# Fitting an antibody to a putative sigma-54 modulation protein

The surface covered by this antibody Fv is a set of β-strands and a neighbouring helix and loops, where aromatic side chains lie among charged ones. It belongs to a putative sigma-54 modulation protein from Chryseolinea, and the sequence shown may be a single domain of it.

Target: MKVTIQTPGFTGRPDLLKFTEEHIQKLHHLSDRLMEGQVVLSLEKSDENKNKVCEARIVVPGYDLFASKTAASFEEAVVNTCEALRKQIAAWKETTGASFPR

Starting antibody: VH: QVQLQESGPGLVKPSETLSLTCTVSGGSISAGISVWGWIRQPPGKGLEWIGSIDIKFGTDYNPSLKSRVTISVDTSKNQFSLKMNSMTAADTAVYYCARNLLVPLGDPNVYILLGLDYWGQGTLVTVSS VL: QSALTQPPSVSGAPGQRVAISCTGSSAYIGPGNYVHWYQQLPRTAPKLLIYGNSKRASGVPDRFSGSQSGTSASLVITGLQPEDEADYFCQSQSSTSTYRVFGTGTKVTVL

Predicted structure:
């Protein structure tokens, strides 16, 4: 799966970018139909402690998924974003893709 | 309520560049996740998707138009724009701007992108020959 | 050729049922390829009717319904009204790209 990561407004550490790519790539193990993962890591100015934002777009055949999580660290925000996406992808596969997850 | 309005010239000469702007009111183009699109309709014919833009994730384009289309955003004016190079008579159409519907799934922070829920009134662009 | 094909026209008397098909390949209609439907009254912008195969948009009467099976989708109008005379378009997204495509369009005539 192709993964792209943007860090507008700061310089992402190489270990953070690697961590992020690895976690997004794990979604591909749930479905080899996932085409692309696009990630934006950013800082929110409204809360100093919990201000690390991960936003993701997952390109799936026939539709796009979007997810967003905010946490005290980027690593936590990435993990939470991937977990939310994983739950929705798993729920969709169980229904054979005919209707929205509930 | 979100409203969209197209603006730009109604007449374009062959080989010139079309430039259209969509002004968004009743909501911010930069708030949250949102996807904005351009669609056209030749007189008496069907709809053709031109492309879409998300401020954070960028653009997607109709493959047949991609080489001559650019969609951009100006968040300070709450606007997004279409530029289309090398216009011909075949490009004569009503041009619409629209917003994609994003529907939350079971997790309220996960969305699926679906149809186009708000449309502008459309603007006729004629390419003279 | 067009990726999503609709009949050019359908007609019915007031109170009757009409159905509009939208047919594509598995690249455009199938599991995970959600189909949306739009109504376009004369000289107006399209209006979203149905999204995600079968969900009605806000304010759409329940006499409009949508479904998907195989490589085909259907919009059904029951209790046909004179104001339903319009053009109707389906839409989906490619299963191999982010390309979005509209159907060829169907004119509904109320007799």
């Amino acid at each position: 799966m192709k993964v792209t990561i943007q860090t507008p407004g700061f310089t992402g550490r190489p270990d953070l970018l690697k961590f992020t790519e690895e976690h997004i790539q794990k979604l591909h193990h749930l479905s080899d139909r996932l085409m692309e993962g696009q990630v934006v890591l950013s800082l929110e100015k409204s809360d100093e402690n919990k201000n690390k934002v991960c936003e993701a777009r997952i390109v799936v055949p026939g539709y796009d998924l979007f997810a967003s999580k905010t946490a005290a660290s980027f690593e936590e925000a990435v993990v939470n974003t991937c977990e939310a996406l994983r739950k929705q992808i798993a729920a969709w596969k169980e229904t054979t893709g005919a209707s929205f997850p509930r | 309520q979100v409203q969209l309005q197209e603006s730009g010239p109604g007449l374009v000469k062959p080989s010139e560049t079309l430039s259209l702007t969509c002004t968004v009111s009743g909501g911010s183009i930069s708030a949250g996740i949102s996807v904005w699109g351009w669609i056209r309709q030749p007189p008496g014919k069907g709809l053709e998707w031109i492309g879409s833009i998300d401020i954070k994730f960028g653009t997607d384009y109709n493959p047949s138009l991609k080489s001559r289309v650019t969609i951009s955003v100006d968040t300070s004016k709450n606007q997004f724009s279409l530029k289309m190079n090398s216009m011909t008579a075949a490009d004569t159409a009503v041009y619409y701007c629209a917003r994609n519907l994003l529907v939350p799934l079971g997790d309220p922070n996960v969305y699926i992108l679906l149809g186009l829920d708000y449309w502008g009134q459309g603007t006729l662009v004629t390419v003279s020959s | 050729q067009s990726a999503l094909t609709q009949p050019p026209s359908v007609s019915g008397a007031p109170g009757q049922r009409v159905a509009i098909s939208c047919t594509g390949s598995s690249a455009y209609i199938g599991p995970g390829n959600y189909v949306h439907w739009y109504q376009q009254l004369p000289r107006t912008a399209p209006k979203l009717l149905i999204y995600g195969n079968s969900k009605r948009a806000s304010g759409v009467p329940d006499r409009f319904s949508g479904s998907q099976s195989g490589t085909s989708a259907s919009l059904v109008i029951t209790g046909l009204q004179p104001e339903d005379e319009a053009d109707y378009f389906c839409q989906s997204q490619s299963s191999t790209s982010t390309y979005r495509v509209f159907g060829t369009g169907t004119k509904v005539t109320v007799l």

All structures and outcomes here are computed, and none has been checked by experiment. Antibody residues carry H: or L: for the heavy or light chain, while target residues have no prefix. Numbering runs sequentially along each chain and follows no antibody scheme. Each design makes one swap in the template, the best design so far.

## 1. H:F57W

The swap H:F57W, in CDR-H2, ranks worse than the starting antibody. Tryptophan lies against the same strand residues as phenylalanine: Q38, V40, E55, A56, R57 and F66. The light chain even gains hydrogen bonds to R33, so the contacts do not explain the decline. The larger ring may simply fit less well.

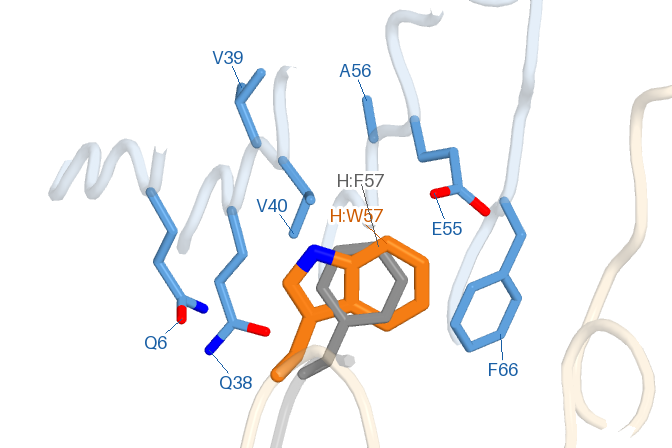
H:F57W, with the old side chain gray, the new one orange, and target residues including Q38, V40 and F66 blue. Dashes in these pictures mark polar contacts in a single prediction; some don't hold up in repeat predictions, and the text doesn't count them.

## 2. L:Q93R

In CDR-L3, L:Q93R is predicted to be beneficial. Glutamine rests against G62. Arginine keeps that contact, extends to Y63, hydrogen-bonds to the backbone of V60 and Y63, and forms a salt bridge with D64. These gains apparently outweigh the nearby positive charge of R57. This design becomes the template.

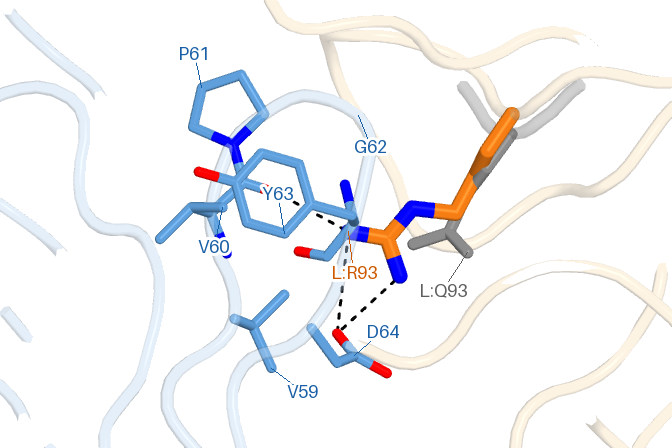
L:Q93R beside the target segment from V59 to D64.

## 3. L:G30Q

The predicted effect of L:G30Q, in CDR-L1, is neutral. Neither glycine nor glutamine makes lasting contact with the target. Framework residue L:Y51 picks up a contact with F100, to no evident advantage, and the template keeps glycine.

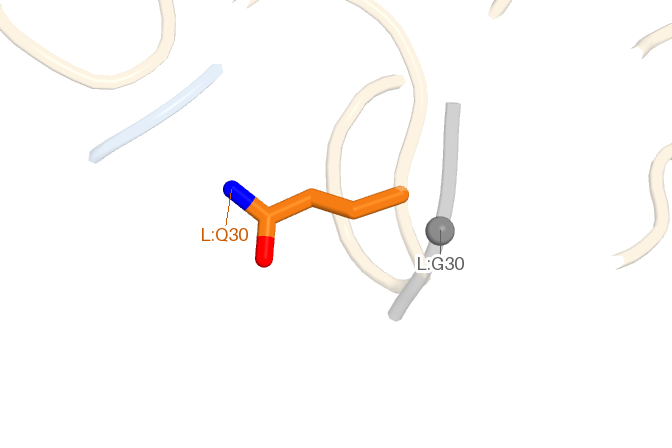
L:G30Q, with no target residue near enough to draw.

## 4. H:P104F

H:P104F, in CDR-H3, is predicted to be tolerated, without gain. Neither side chain engages the target steadily. Along the loop, H:Y111 gains side-chain contact with F66 as H:L102 loses it, and H:L113 gives up its backbone hydrogen bond with D64. The changes may offset one another, and proline stays.

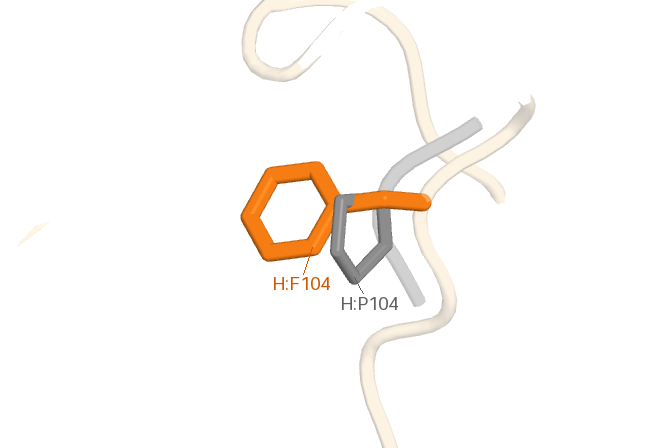
H:P104F, with no target residue within drawing range.

## 5. H:F57Y

Adding a hydroxyl through H:F57Y has a negative predicted effect. Tyrosine makes hydrogen bonds with Q38 and the backbone of A56, but loses the contacts that the template's phenylalanine has with V39 and E55. Accommodating the hydroxyl plausibly shifts the ring from its best seat. New contacts from L:Y34 to S99 and P101 do not compensate, and the swap is dropped.

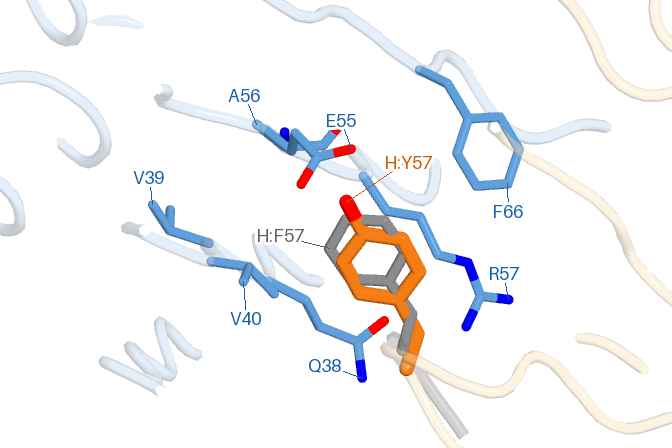
H:F57Y among target residues Q38, V39, V40, E55, A56, R57 and F66.

## 6. H:N109Y

The CDR-H3 swap H:N109Y is predicted to be neutral. Both residues hydrogen-bond to S68 backbone to backbone, an interaction that needs no particular side chain. The tyrosine ring also leans on K69, but this brings no clear benefit, so asparagine remains.

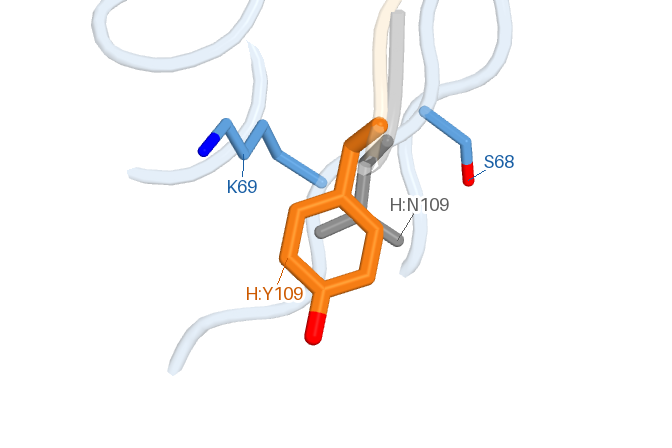
H:N109Y next to target residues S68 and K69.

## 7. H:L102M

With H:L102M, also in CDR-H3, the design ranks about level with the template. Leucine and methionine both lie against F66, suggesting that either medium-sized hydrophobic side chain can serve here. The template is unchanged.

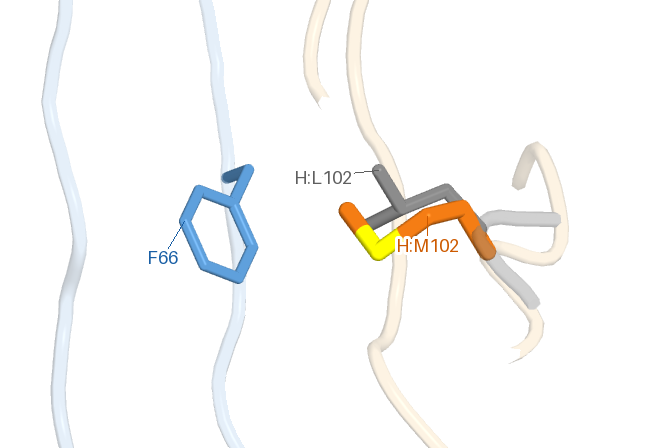
H:L102M beside target residue F66.

## 8. H:F57G

Removing the side chain with H:F57G is predicted to be severely damaging. Phenylalanine spans Q38 to V40, E55 to R57, and F66, whereas glycine holds on to none of them. Neighbouring H:K56 also loses its backbone hydrogen bond to Q6. Since tryptophan and tyrosine fall short too, this patch seems to favor a ring of phenylalanine's size with no polar group. Phenylalanine stays.

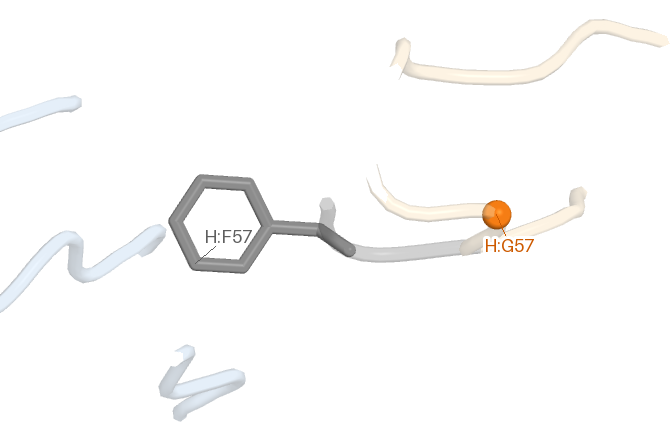
H:F57G, with the old binder laid onto the new pose and no target residue close enough to draw.

## 9. H:V110F

The design carrying H:V110F in CDR-H3 ranks far worse and is set aside. Valine sits against helix residues A84 and Q88. Phenylalanine keeps Q88 but trades A84 for L65, F66, A67 and L85, reaching between strand and helix. The ring may be too bulky there: touching more residues need not mean fitting better.

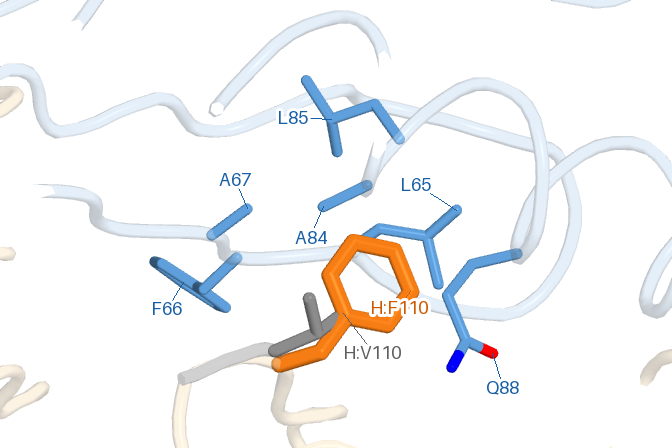
H:V110F with target residues L65, F66, A67, A84, L85 and Q88.

## 10. L:Y34Q

L:Y34Q, in CDR-L1, is predicted to be harmless, though no improvement. Tyrosine nestles against Y63 and F100, while glutamine only grazes G62, Y63 and A98. The aromatic contact thus appears dispensable in this template, which nevertheless keeps its tyrosine.

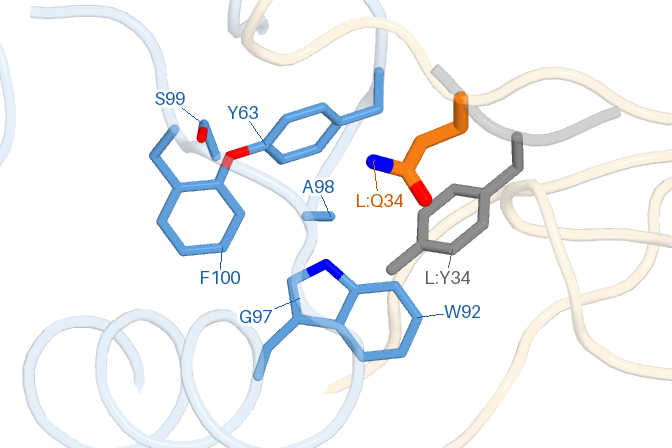
L:Y34Q near target residues including Y63, A98 and F100.

## 11. H:I33V

Shortening a CDR-H1 side chain with H:I33V has essentially no predicted effect. Valine reaches F66 as isoleucine does, so the extra carbon seems unnecessary for that contact. The swap is not carried forward.

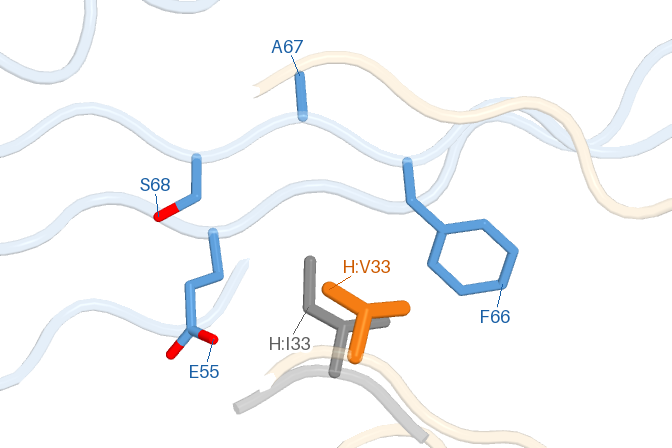
H:I33V with target residues E55, F66, A67 and S68.

## 12. H:K56W

In CDR-H2, H:K56W is predicted to be harmful. Tryptophan preserves the backbone hydrogen bond to Q6, still touches E55 and adds V40, but it cannot replace lysine's salt bridge with E55. Losing that charge pair is the likely cost, and lysine is retained.

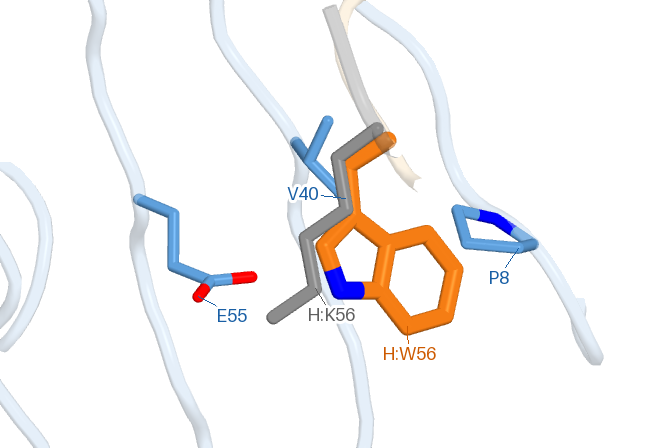
H:K56W beside target residues P8, V40 and E55.

## 13. H:D54Y

The predicted effect of H:D54Y, in the same loop, is positive. Aspartate merely brushes F66. Tyrosine lies against R57, D64 and F66 and hydrogen-bonds to both R57 and D64, while H:F57 gains a backbone hydrogen bond to Q6. The ring probably carries its hydroxyl to charged partners that aspartate is too short to reach. The swap joins L:Q93R in the template.

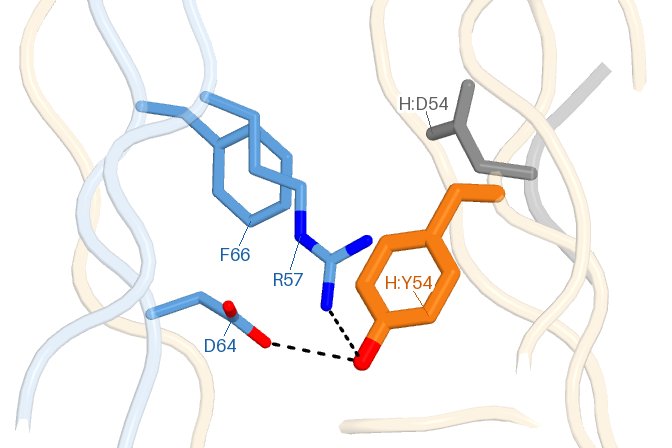
H:D54Y with target residues R57, D64 and F66.

## 14. H:L114D

H:L114D, in CDR-H3, is predicted to be advantageous. Its own contacts do not show why, since leucine rests on F100 and aspartate only skims G62. Elsewhere, H:P108 settles against S68, and H:N109 meets A67 and gains a hydrogen bond to the S68 backbone. Meanwhile H:Y54 and H:L102 lose contact with F66, and H:K56 sits less closely against E55. The benefit may come indirectly from a repositioned loop. The template takes on this swap.

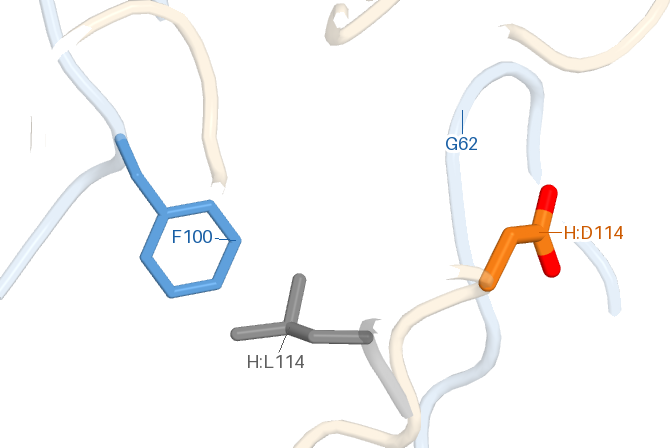
H:L114D near target residues G62 and F100.

## 15. H:N109W

Against the updated template, H:N109W ranks worse. Asparagine touches A67 and hydrogen-bonds to the S68 backbone. Tryptophan leaves that strand for helix residues A84, K87 and Q88, and H:L105 loses its contact with Q88. Tyrosine, tolerated in an earlier template, kept a bond to S68, which suggests that the strand attachment matters more than size alone. Asparagine stays.

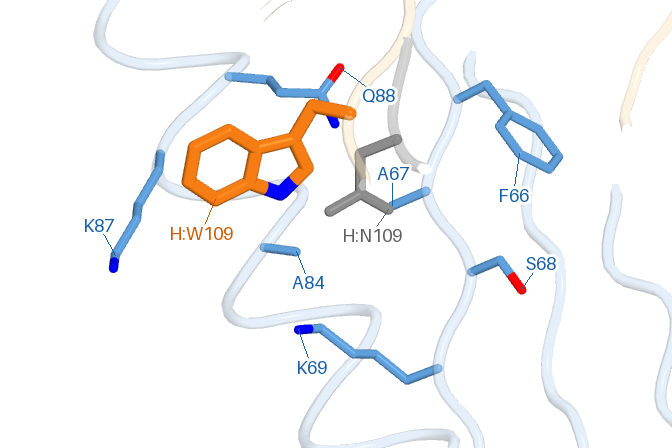
H:N109W with target residues F66 to K69, A84, K87 and Q88.

## 16. H:Y54A

Truncation by H:Y54A has a strongly negative predicted effect. Alanine scarcely reaches R57, and tyrosine's hydrogen bonds and close fit with R57 and D64 disappear. L:R93 also loses its bond to the Y63 backbone, and L:R100 comes near the like charge of R57. The tyrosine, which is retained, may help organize this charged region.

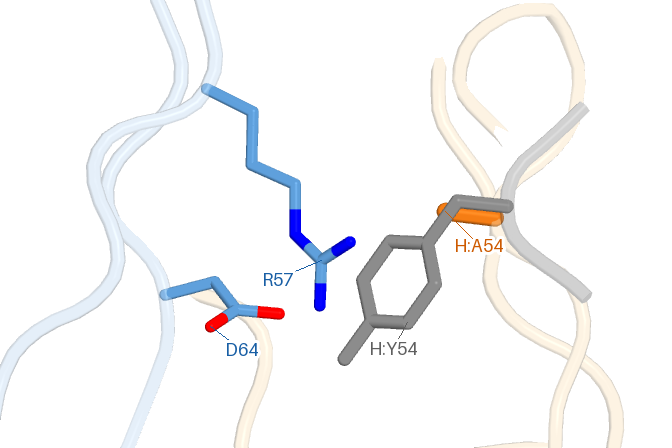
H:Y54A beside target residues R57 and D64.

## 17. H:Y54H

H:Y54H substitutes a smaller polar ring and is predicted to be highly deleterious. Histidine keeps no stable contact with R57, D64 or any other target residue. The hydrogen bonds from H:F57 to Q6 and H:N109 to S68 vanish as well. A ring alone appears insufficient without tyrosine's reach and hydroxyl, and the template stands.

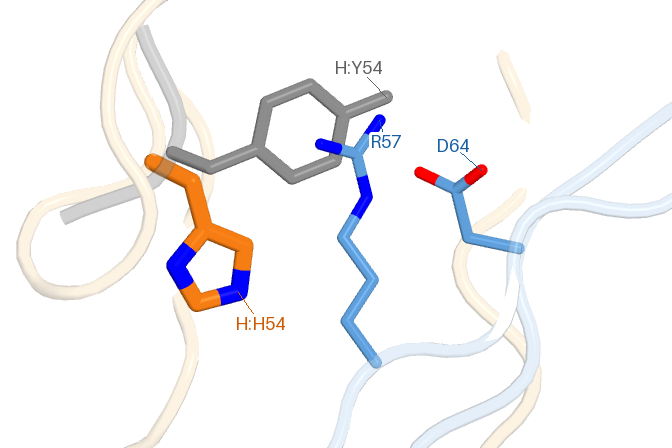
H:Y54H beside target residues R57 and D64.

## The resulting antibody

The best design combines L:Q93R, H:D54Y and H:L114D. It ranks far better than the starting antibody, and its interface is predicted with confidence.

Final antibody: VH: QVQLQESGPGLVKPSETLSLTCTVSGGSISAGISVWGWIRQPPGKGLEWIGSIYIKFGTDYNPSLKSRVTISVDTSKNQFSLKMNSMTAADTAVYYCARNLLVPLGDPNVYILDGLDYWGQGTLVTVSS VL: QSALTQPPSVSGAPGQRVAISCTGSSAYIGPGNYVHWYQQLPRTAPKLLIYGNSKRASGVPDRFSGSQSGTSASLVITGLQPEDEADYFCQSRSSTSTYRVFGTGTKVTVL

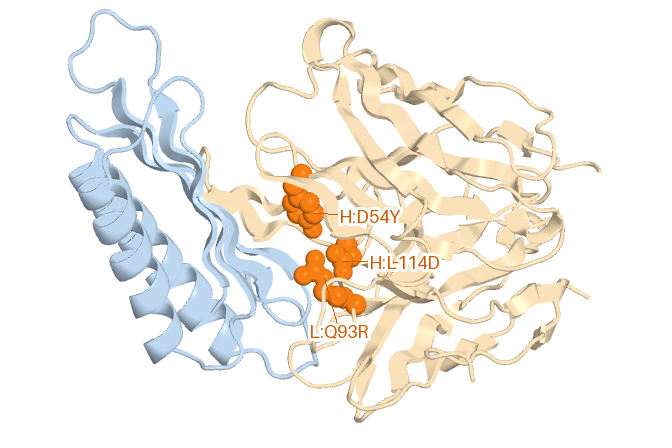
The whole final complex, with the target pale blue, the binder pale orange, and the side chains changed by L:Q93R, H:D54Y and H:L114D as orange spheres.

## What this target wants from a binder

The predictions favor phenylalanine at H:57, lying across the strands around V40 and A56, and tyrosine at H:54, hydrogen-bonding to R57 and D64. Complementary charges surround them: L:R93 pairs with D64, H:K56 with E55, and H:D60, which no swap tests, with R57.

CDR-H3 follows the strand from D64 to S68 through hydrogen bonds to its backbone. In the final model, H:V110 and H:I112 hold the bonds to F66 and D64 that H:Y111 and H:L113 make at the start. In this loop the predictions favor a residue at H:109 that stays attached to S68, compact valine over phenylalanine at H:110, and aspartate over leucine at H:114, perhaps for its effect on loop placement.

The swaps tried at L:30, L:34, H:33, H:102 and H:104 make little predicted difference. The changes to avoid are removing, enlarging or hydroxylating the ring at H:57, shortening the tyrosine at H:54, putting tryptophan at H:56 or H:109, and placing a bulky ring at H:110.